The target was a redoxin domain protein from Sphingobacteriaceae.

Target sequence: MKLKIFIFMLLATAGLAASAQTKPVKLLTIQQLEKRVAHPDTVYIVNFWATWCGPCVKELPNFDQLQKAYKNKPVKVLLVSMDFKSKLADVKAFTKTHKIVSEVFLADKTSDQEFIDGIDKNWSGALPGTLVVNAKKHIHQFYEREFTYAELNKLYQIHK

Starting minibinder sequence: EKEYDYEKDKKIFEPYFTESGDKGFKEEFKKFLKKKVKSPKVTSSEFEEIFEEFLEEYRKRKQQ

Co-folded model of the target and the binder:
């Protein structure tokens, strides 16, 4: 009885360890982001954040929760950090510490104004910000605000 | 290295003037920045160094 339980627990732990992984953090130019979200048949929810932005960090679990809830649906959550490029290691450490499963990028901004205007001309640059793109439906909506999970889920349902 | 005016080039600097979940973060950083530079003219490198220094001081105070 005890030996069978012990063997079962070891198999379960081995399986869990094999599923645990971290995603690399990549640099992302505005042109690369535009190309990425232009794919039809996928809804992109792009969150702009920074490691030093308290409201941004507080809402990040809600975005990651959305990605987990819809892992088998045509939706991608992209977490784009606005940290200085020199802080790539800090962004990588943040991703690992918080066990983020969504794709994480560090914005590669040769010009901050070009990057911010490229996302949405009406964006002031304030964080947090969220871009929703559904290229198939010609949806490009920017939100300069925080979201709860319930609000994000509703946002996805509206624009899918 | 190009200089910018952090009071006139607002969109470039707006991400760094975001409230950090604590009311007054933006005002504290602006005060700190004005103490560090004589005018609103800064290079990107200067601004980054000043902002990082401010964050270190801010985090220490918040942990107390």
């Amino acid at each position: 009885m005890k030996l069978k339980i012990f063997i079962f627990m070891l198999l379960a732990t081995a399986g869990l360890a094999a599923s645990a992984q971290t995603k690399p953090v990549k640099l992302l130019t505005i042109q690369q982001l535009e190309k990425r979200v232009a794919h039809p048949d996928t809804v992109y929810i792009v969150n702009f954040w920074a490691t030093w932005c308290g409201p941004c960090v507080k809402e990040l679990p809600n975005f990651d929760q959305l990605q987990k809830a819809y892992k088998n649906k045509p939706v991608k959550v992209l977490l784009v950090s606005m940290d200085f490029k020199s802080k790539l290691a800090d962004v990588k450490a943040f991703t690992k510490t918080h066990k983020i499963v969504s794709e994480v990028f560090l914005a590669d901004k040769t010009s901050d104004q070009e990057f911010i205007d490229g996302i949405d001309k009406n964006w002031s640059g304030a964080l947090p910000g969220t871009l929703v793109v559904n290229a198939k439906k010609h949806i490009h909506q920017f939100y300069e605000r925080e979201f709860t999970y319930a609000e994000l889920n509703k946002l996805y349902q509206i624009h899918k | 290295e190009k200089e910018y005016d952090y009071e006139k080039d607002k969109k470039i600097f707006e991400p760094y003037f975001t409230e950090s979940g604590d009311k007054g973060f933006k005002e504290e950083f602006k005060k700190f920045l004005k103490k560090k530079v004589k005018s609103p003219k800064v290079t990107s490198s200067e601004f980054e160094e000043i902002f990082e220094e401010f964050l270190e001081e801010y985090r220490k105070r918040k942990q107390q």

All structures and effects on binding described here were computed by a predictive model, and none was measured.

Round 1 combined E48A, E52A and L55V in the binder's third helix. E48 lay against target F84 and hydrogen-bonded to target S86, E52 formed a salt bridge with target K87, and L55 rested on target W52. Predicted affinity decreased, so the starting design remained the baseline. The variant could not be placed reliably on the target. Shortening three contacting side chains probably removed too much, although their effects could not be separated.

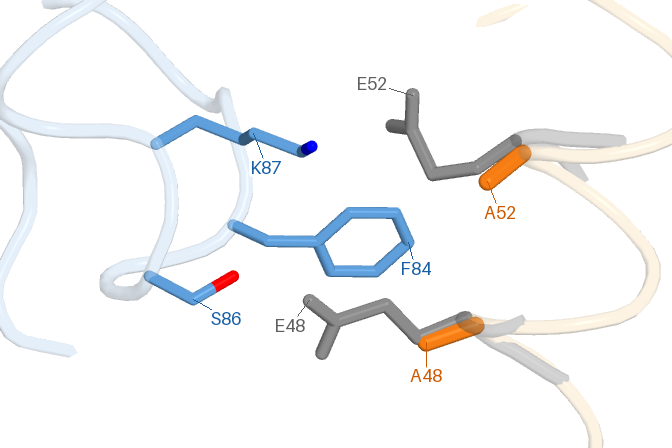
E48A and E52A overlaid on the earlier pose, with old side chains in gray, new ones in orange and target F84, S86 and K87 in blue. Throughout, dashed lines are the polar contacts of just the one model drawn; the discussion ignores those that don't recur across predictions.

Round 2 tested E48M alone, replacing the glutamate that met target F84 and S86. The variant was expected to be a weaker binder, and its position was uncertain. Methionine can pack against an aromatic ring, but it is a poor substitute for a carboxylate in a hydrogen bond.

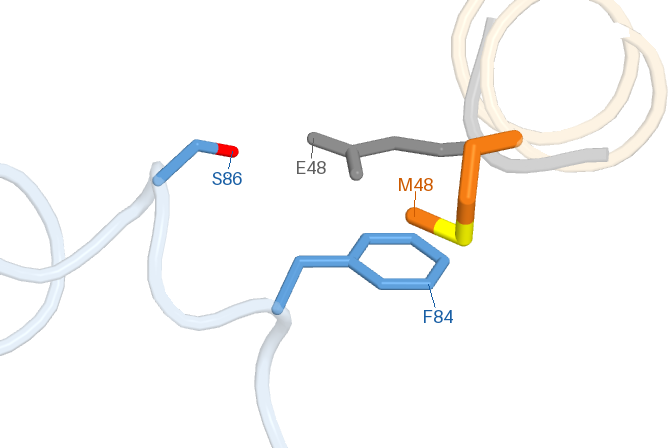
E48M on the earlier pose, beside target F84 and S86.

Round 3 introduced F51M, L55F and R59L into the third helix. F51 had packed against target W52 and F84, L55 had leaned on the same tryptophan, and R59 had grazed target T51 and W52. This design was inferior by the score. No dependable complex emerged, perhaps because the hydrophobic surface facing target W52 had been reshaped.

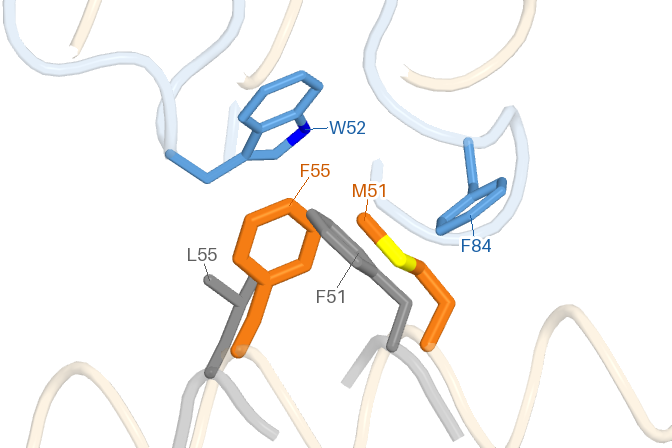
F51M and L55F on the earlier pose, with target W52 and F84.

In round 4, F51L changed only the ring that met target W52 and F84. The mutant was predicted to bind more weakly, and its contacts were unresolved. Since leucine is also hydrophobic, the result suggested that the size or flat face of phenylalanine mattered.

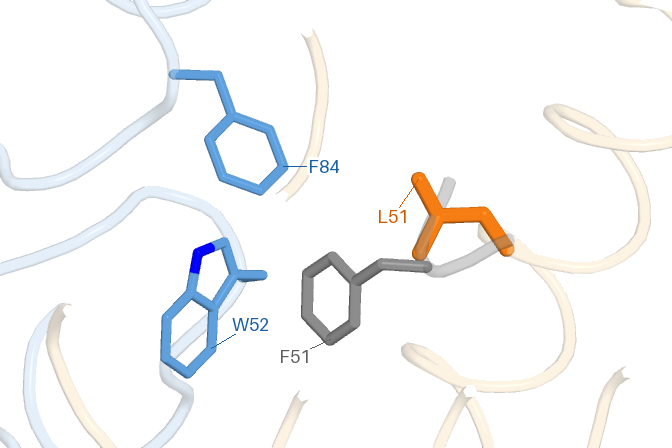
F51L beside target W52 and F84.

Round 5 brought together K11R, S20G and E48K. In the first helix, K11 touched target I116, formed a salt bridge with target D117 and hydrogen-bonded to the target backbone at K121 and W123. Loop residue S20 shared a backbone hydrogen bond with target G54, while E48 met target F84 and S86. Predicted affinity fell, and no clear binding mode was found. The bulkier cation, looser loop or reversed charge could each have contributed.

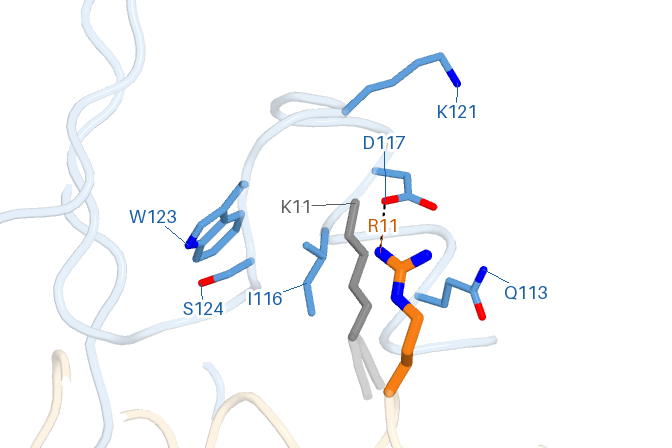
K11R among target I116, D117, K121 and W123.

Round 6 used E48D to shorten the binder's acidic side chain next to target F84 and S86. The result was inferior by the score, with no trustworthy placement. Charge alone apparently did not suffice, and glutamate's extra methylene may have supplied the reach for both contacts.

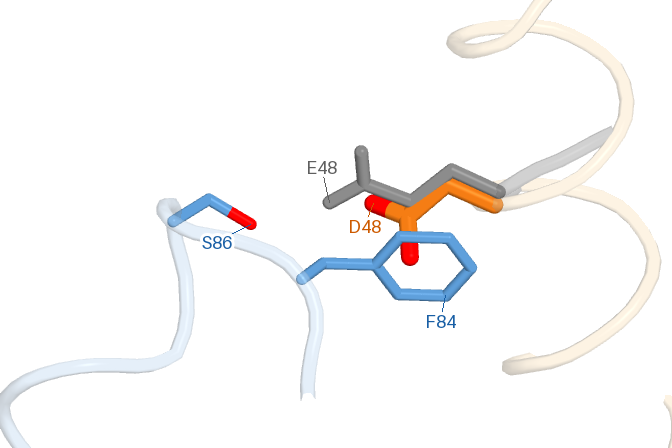
E48D on the earlier pose, near target F84 and S86.

In round 7, F51Y added a hydroxyl to the binder ring lying against target W52 and F84. Weaker binding was predicted. The new contacts could not be established, but a hydroxyl might have crowded this nonpolar patch or been buried without a partner.

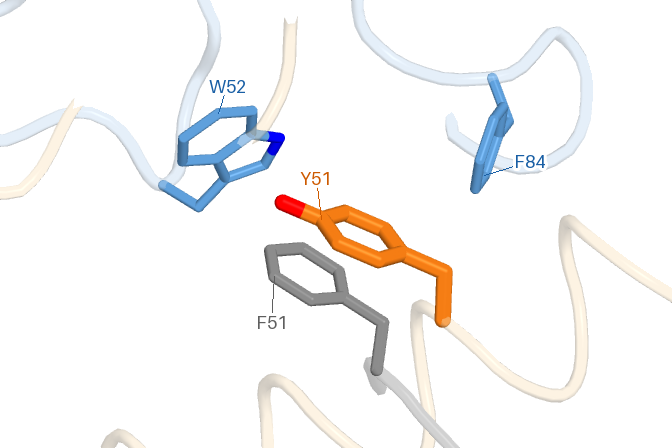
F51Y with target W52 and F84.

Round 8 tried E48R, placing a long cation where glutamate had engaged target F84 and S86. Predicted affinity decreased, and the binder's orientation was left in doubt. Arginine's side chain cannot accept a hydrogen bond as glutamate's does, and nearby target lysines may have repelled it.

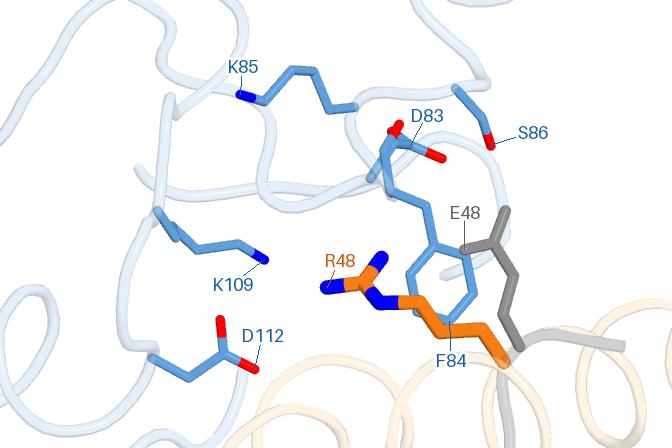
E48R on the earlier pose, with target F84, K85, S86 and K109.

Round 9 isolated E48A, trimming away the atoms that reached target F84 and S86. This variant was expected to be a weaker binder and lacked a reliable pose. Together with the methionine, aspartate and arginine results, it implied that the position needed both glutamate's length and its carboxylate.

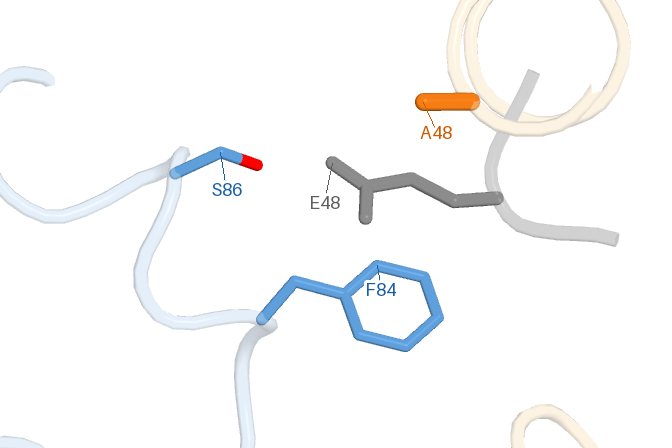
E48A opposite target F84 and S86.

Round 10 made G21W in a binder loop, where glycine had only brushed target G54 and P55. The mutant was inferior by the score and could not be positioned with confidence. There may have been no room for an indole, or the loop may have needed glycine's backbone freedom.

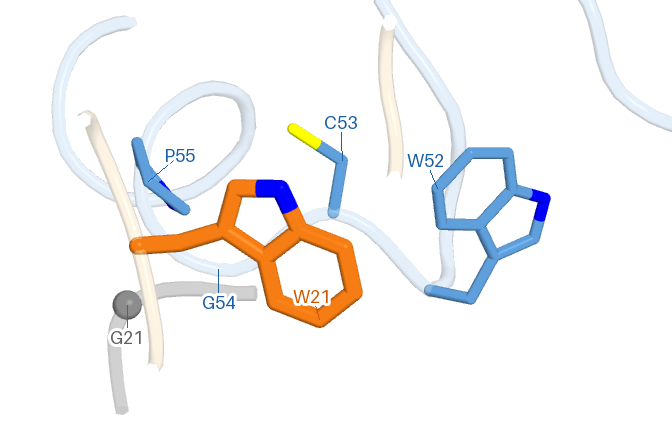
G21W on the earlier pose, near target W52, C53, G54 and P55.

In round 11, L55F alone enlarged the binder residue resting on target W52. The design was predicted to bind more weakly, with no settled geometry. Although aromatic rings can stack, leucine's shape probably suited this space better.

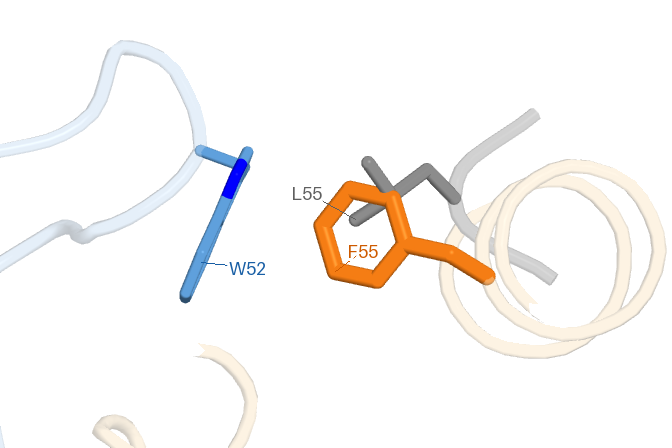
L55F next to target W52.

Round 12 combined Y16L and T18E in the first helix with F51Y in the third. Y16 and F51 both contacted target W52 and F84, and T18 hydrogen-bonded to the backbone of target L127. Predicted affinity dropped, and the complex was poorly defined. Because F51Y had been unfavorable alone, the cost of the other two mutations remained unknown.

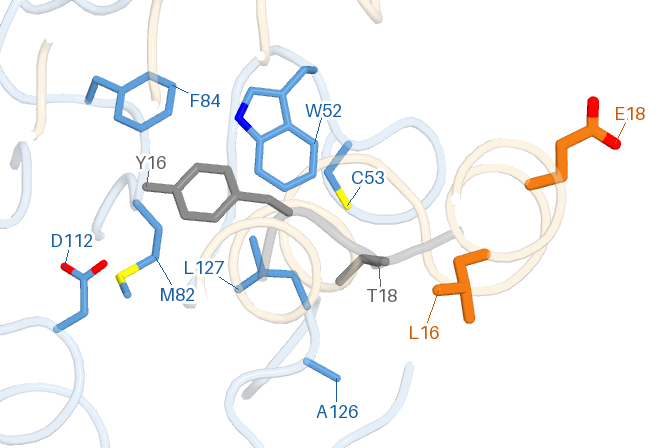
Y16L and T18E on the earlier pose, with target W52, F84, A126 and L127.

Round 13 made E19G at the end of the first helix, where glutamate had lightly touched target P55. Predicted affinity increased, and the variant became the baseline. G19 made glancing contacts with target W52, C53, G54, P55 and L127. Removing the side chain probably let the binder settle closer to this surface.

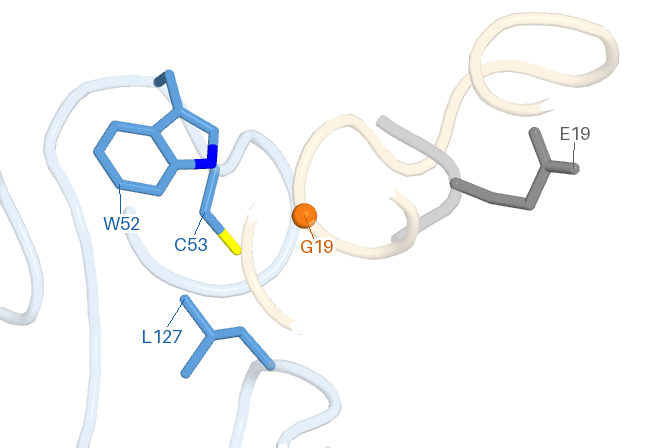
E19G, with the old binder laid onto the new pose, near target W52, C53 and L127.

In round 14, G19D put aspartate where glycine had skirted target W52 through P55 and L127. The variant was expected to be a weaker binder, so glycine stayed. D19 kept only a faint contact with target P55, as glutamate had. Either acid seemed to hinder close approach, whether through bulk or charge.

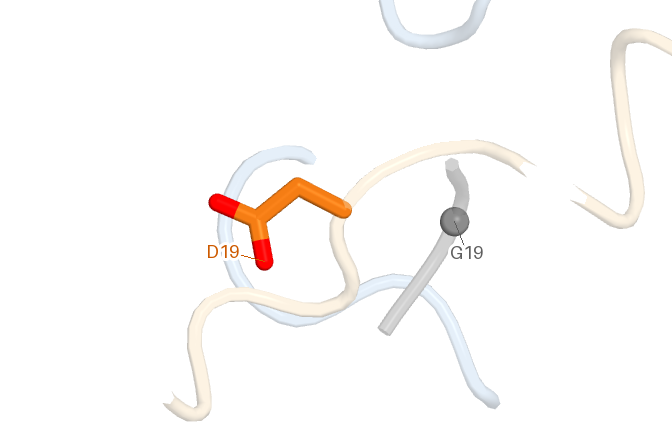
G19D, with the old binder laid onto the new pose and no target residue close enough to draw.

Round 15 introduced F29L in the second helix, at a residue with no persistent target contact. The design was predicted to bind more tightly, and L29 joined G19 in the baseline. Leucine made no steady contact either, so the contacts did not explain the gain; altered packing within the binder was one possibility.

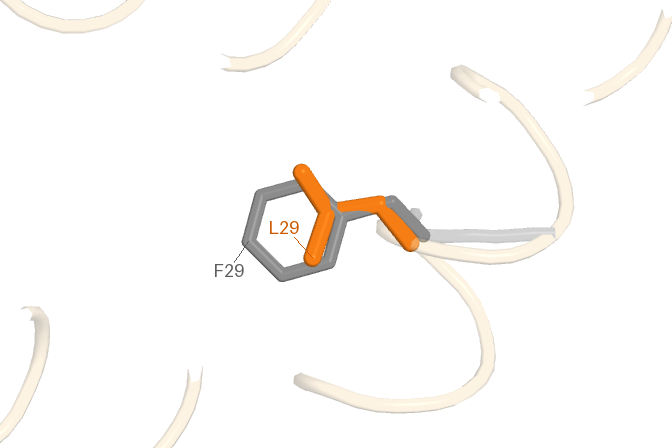
F29L, with no target residue near enough to show.

Round 16 altered the first helix with K11Y, E14Y and P15A. K11 held its salt bridge to target D117 and its bonds to the target backbone, E14 lay along target S124, G125 and A126, and P15 fitted against target I116, G125 and L127. Predicted affinity decreased sharply, and the baseline was kept. Y11 merely grazed target S124, Y14 had no lasting contact, and A15 only brushed target G125 through L127. The joint loss of polar anchoring and close packing probably explained the large drop.

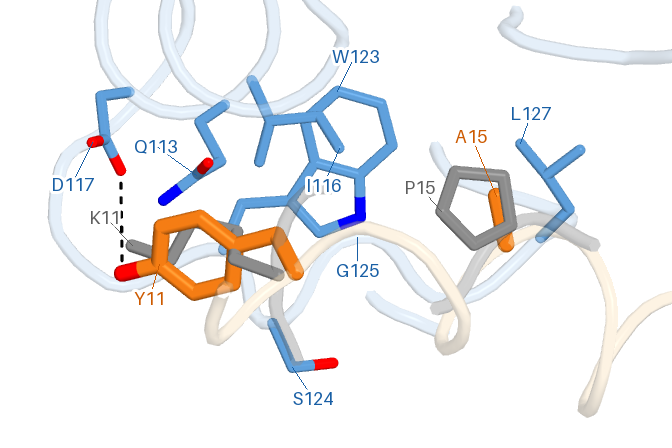
K11Y and P15A with target I116, D117, S124, G125 and L127.

Round 17 combined K10P and I12A in the first helix with K34R in the second. Neither lysine had a steady target contact, whereas I12 pressed against target D112 and Q113. The variant was superior by the score and became the baseline. P10 and R34 made no regular contact, and A12 touched the isoleucine's former partners only lightly. Elsewhere, binder Y4 gained a hydrogen bond to target S111 and packing against target Q113, while binder K11 gained contact with target S124. The smaller alanine may have made room for Y4, but no mutation could be credited individually.

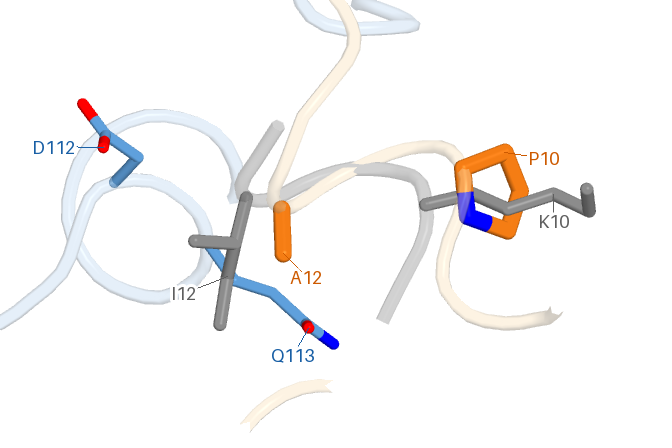
I12A and K10P with target D112 and Q113.

The best design carried K10P, I12A, E19G, F29L and K34R. It was predicted to bind far more tightly than the starting design, with a confidently modelled interface.

Final sequence: EKEYDYEKDPKAFEPYFTGSGDKGFKEELKKFLRKKVKSPKVTSSEFEEIFEEFLEEYRKRKQQ

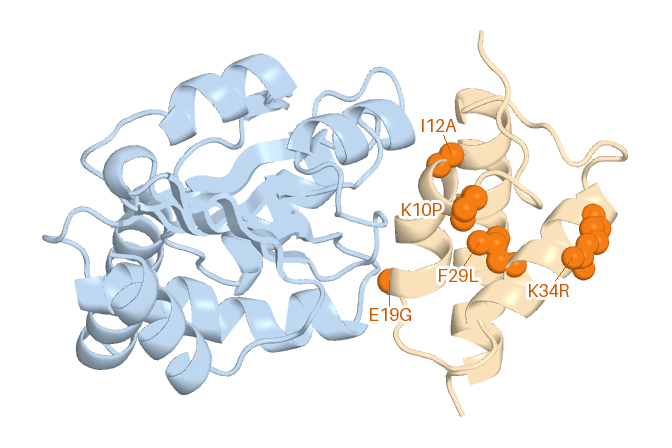
The whole final complex, with the target in pale blue, the binder in pale orange and side chains that differ from the start as orange spheres.

Overall, the predictions favored a binder that covered target W52 and F84 with well-fitted hydrophobic side chains. Binder Y16 and F51 met both rings, F47 met the phenylalanine, and L55 met the tryptophan. Phenylalanine was preferred to leucine or tyrosine at binder position 51, and leucine to phenylalanine at 55. Beside this patch, binder E48 reached target S86 and outperformed every replacement tried, while binder E52 paired with target K87. Binder Y16 also hydrogen-bonded to target K109 and D112, and binder Y4 to target S111.

Along the first helix, the favored design used K11 to engage target D117 and the target backbone at W123, with E14, P15 and T18 lying close against target S124 through L127. Replacing K11, E14 and P15 together was especially costly. Near target G54 and P55, the predictions favored glycine at binder positions 19 and 21, and argued against an acidic side chain at the former or a bulky ring at the latter.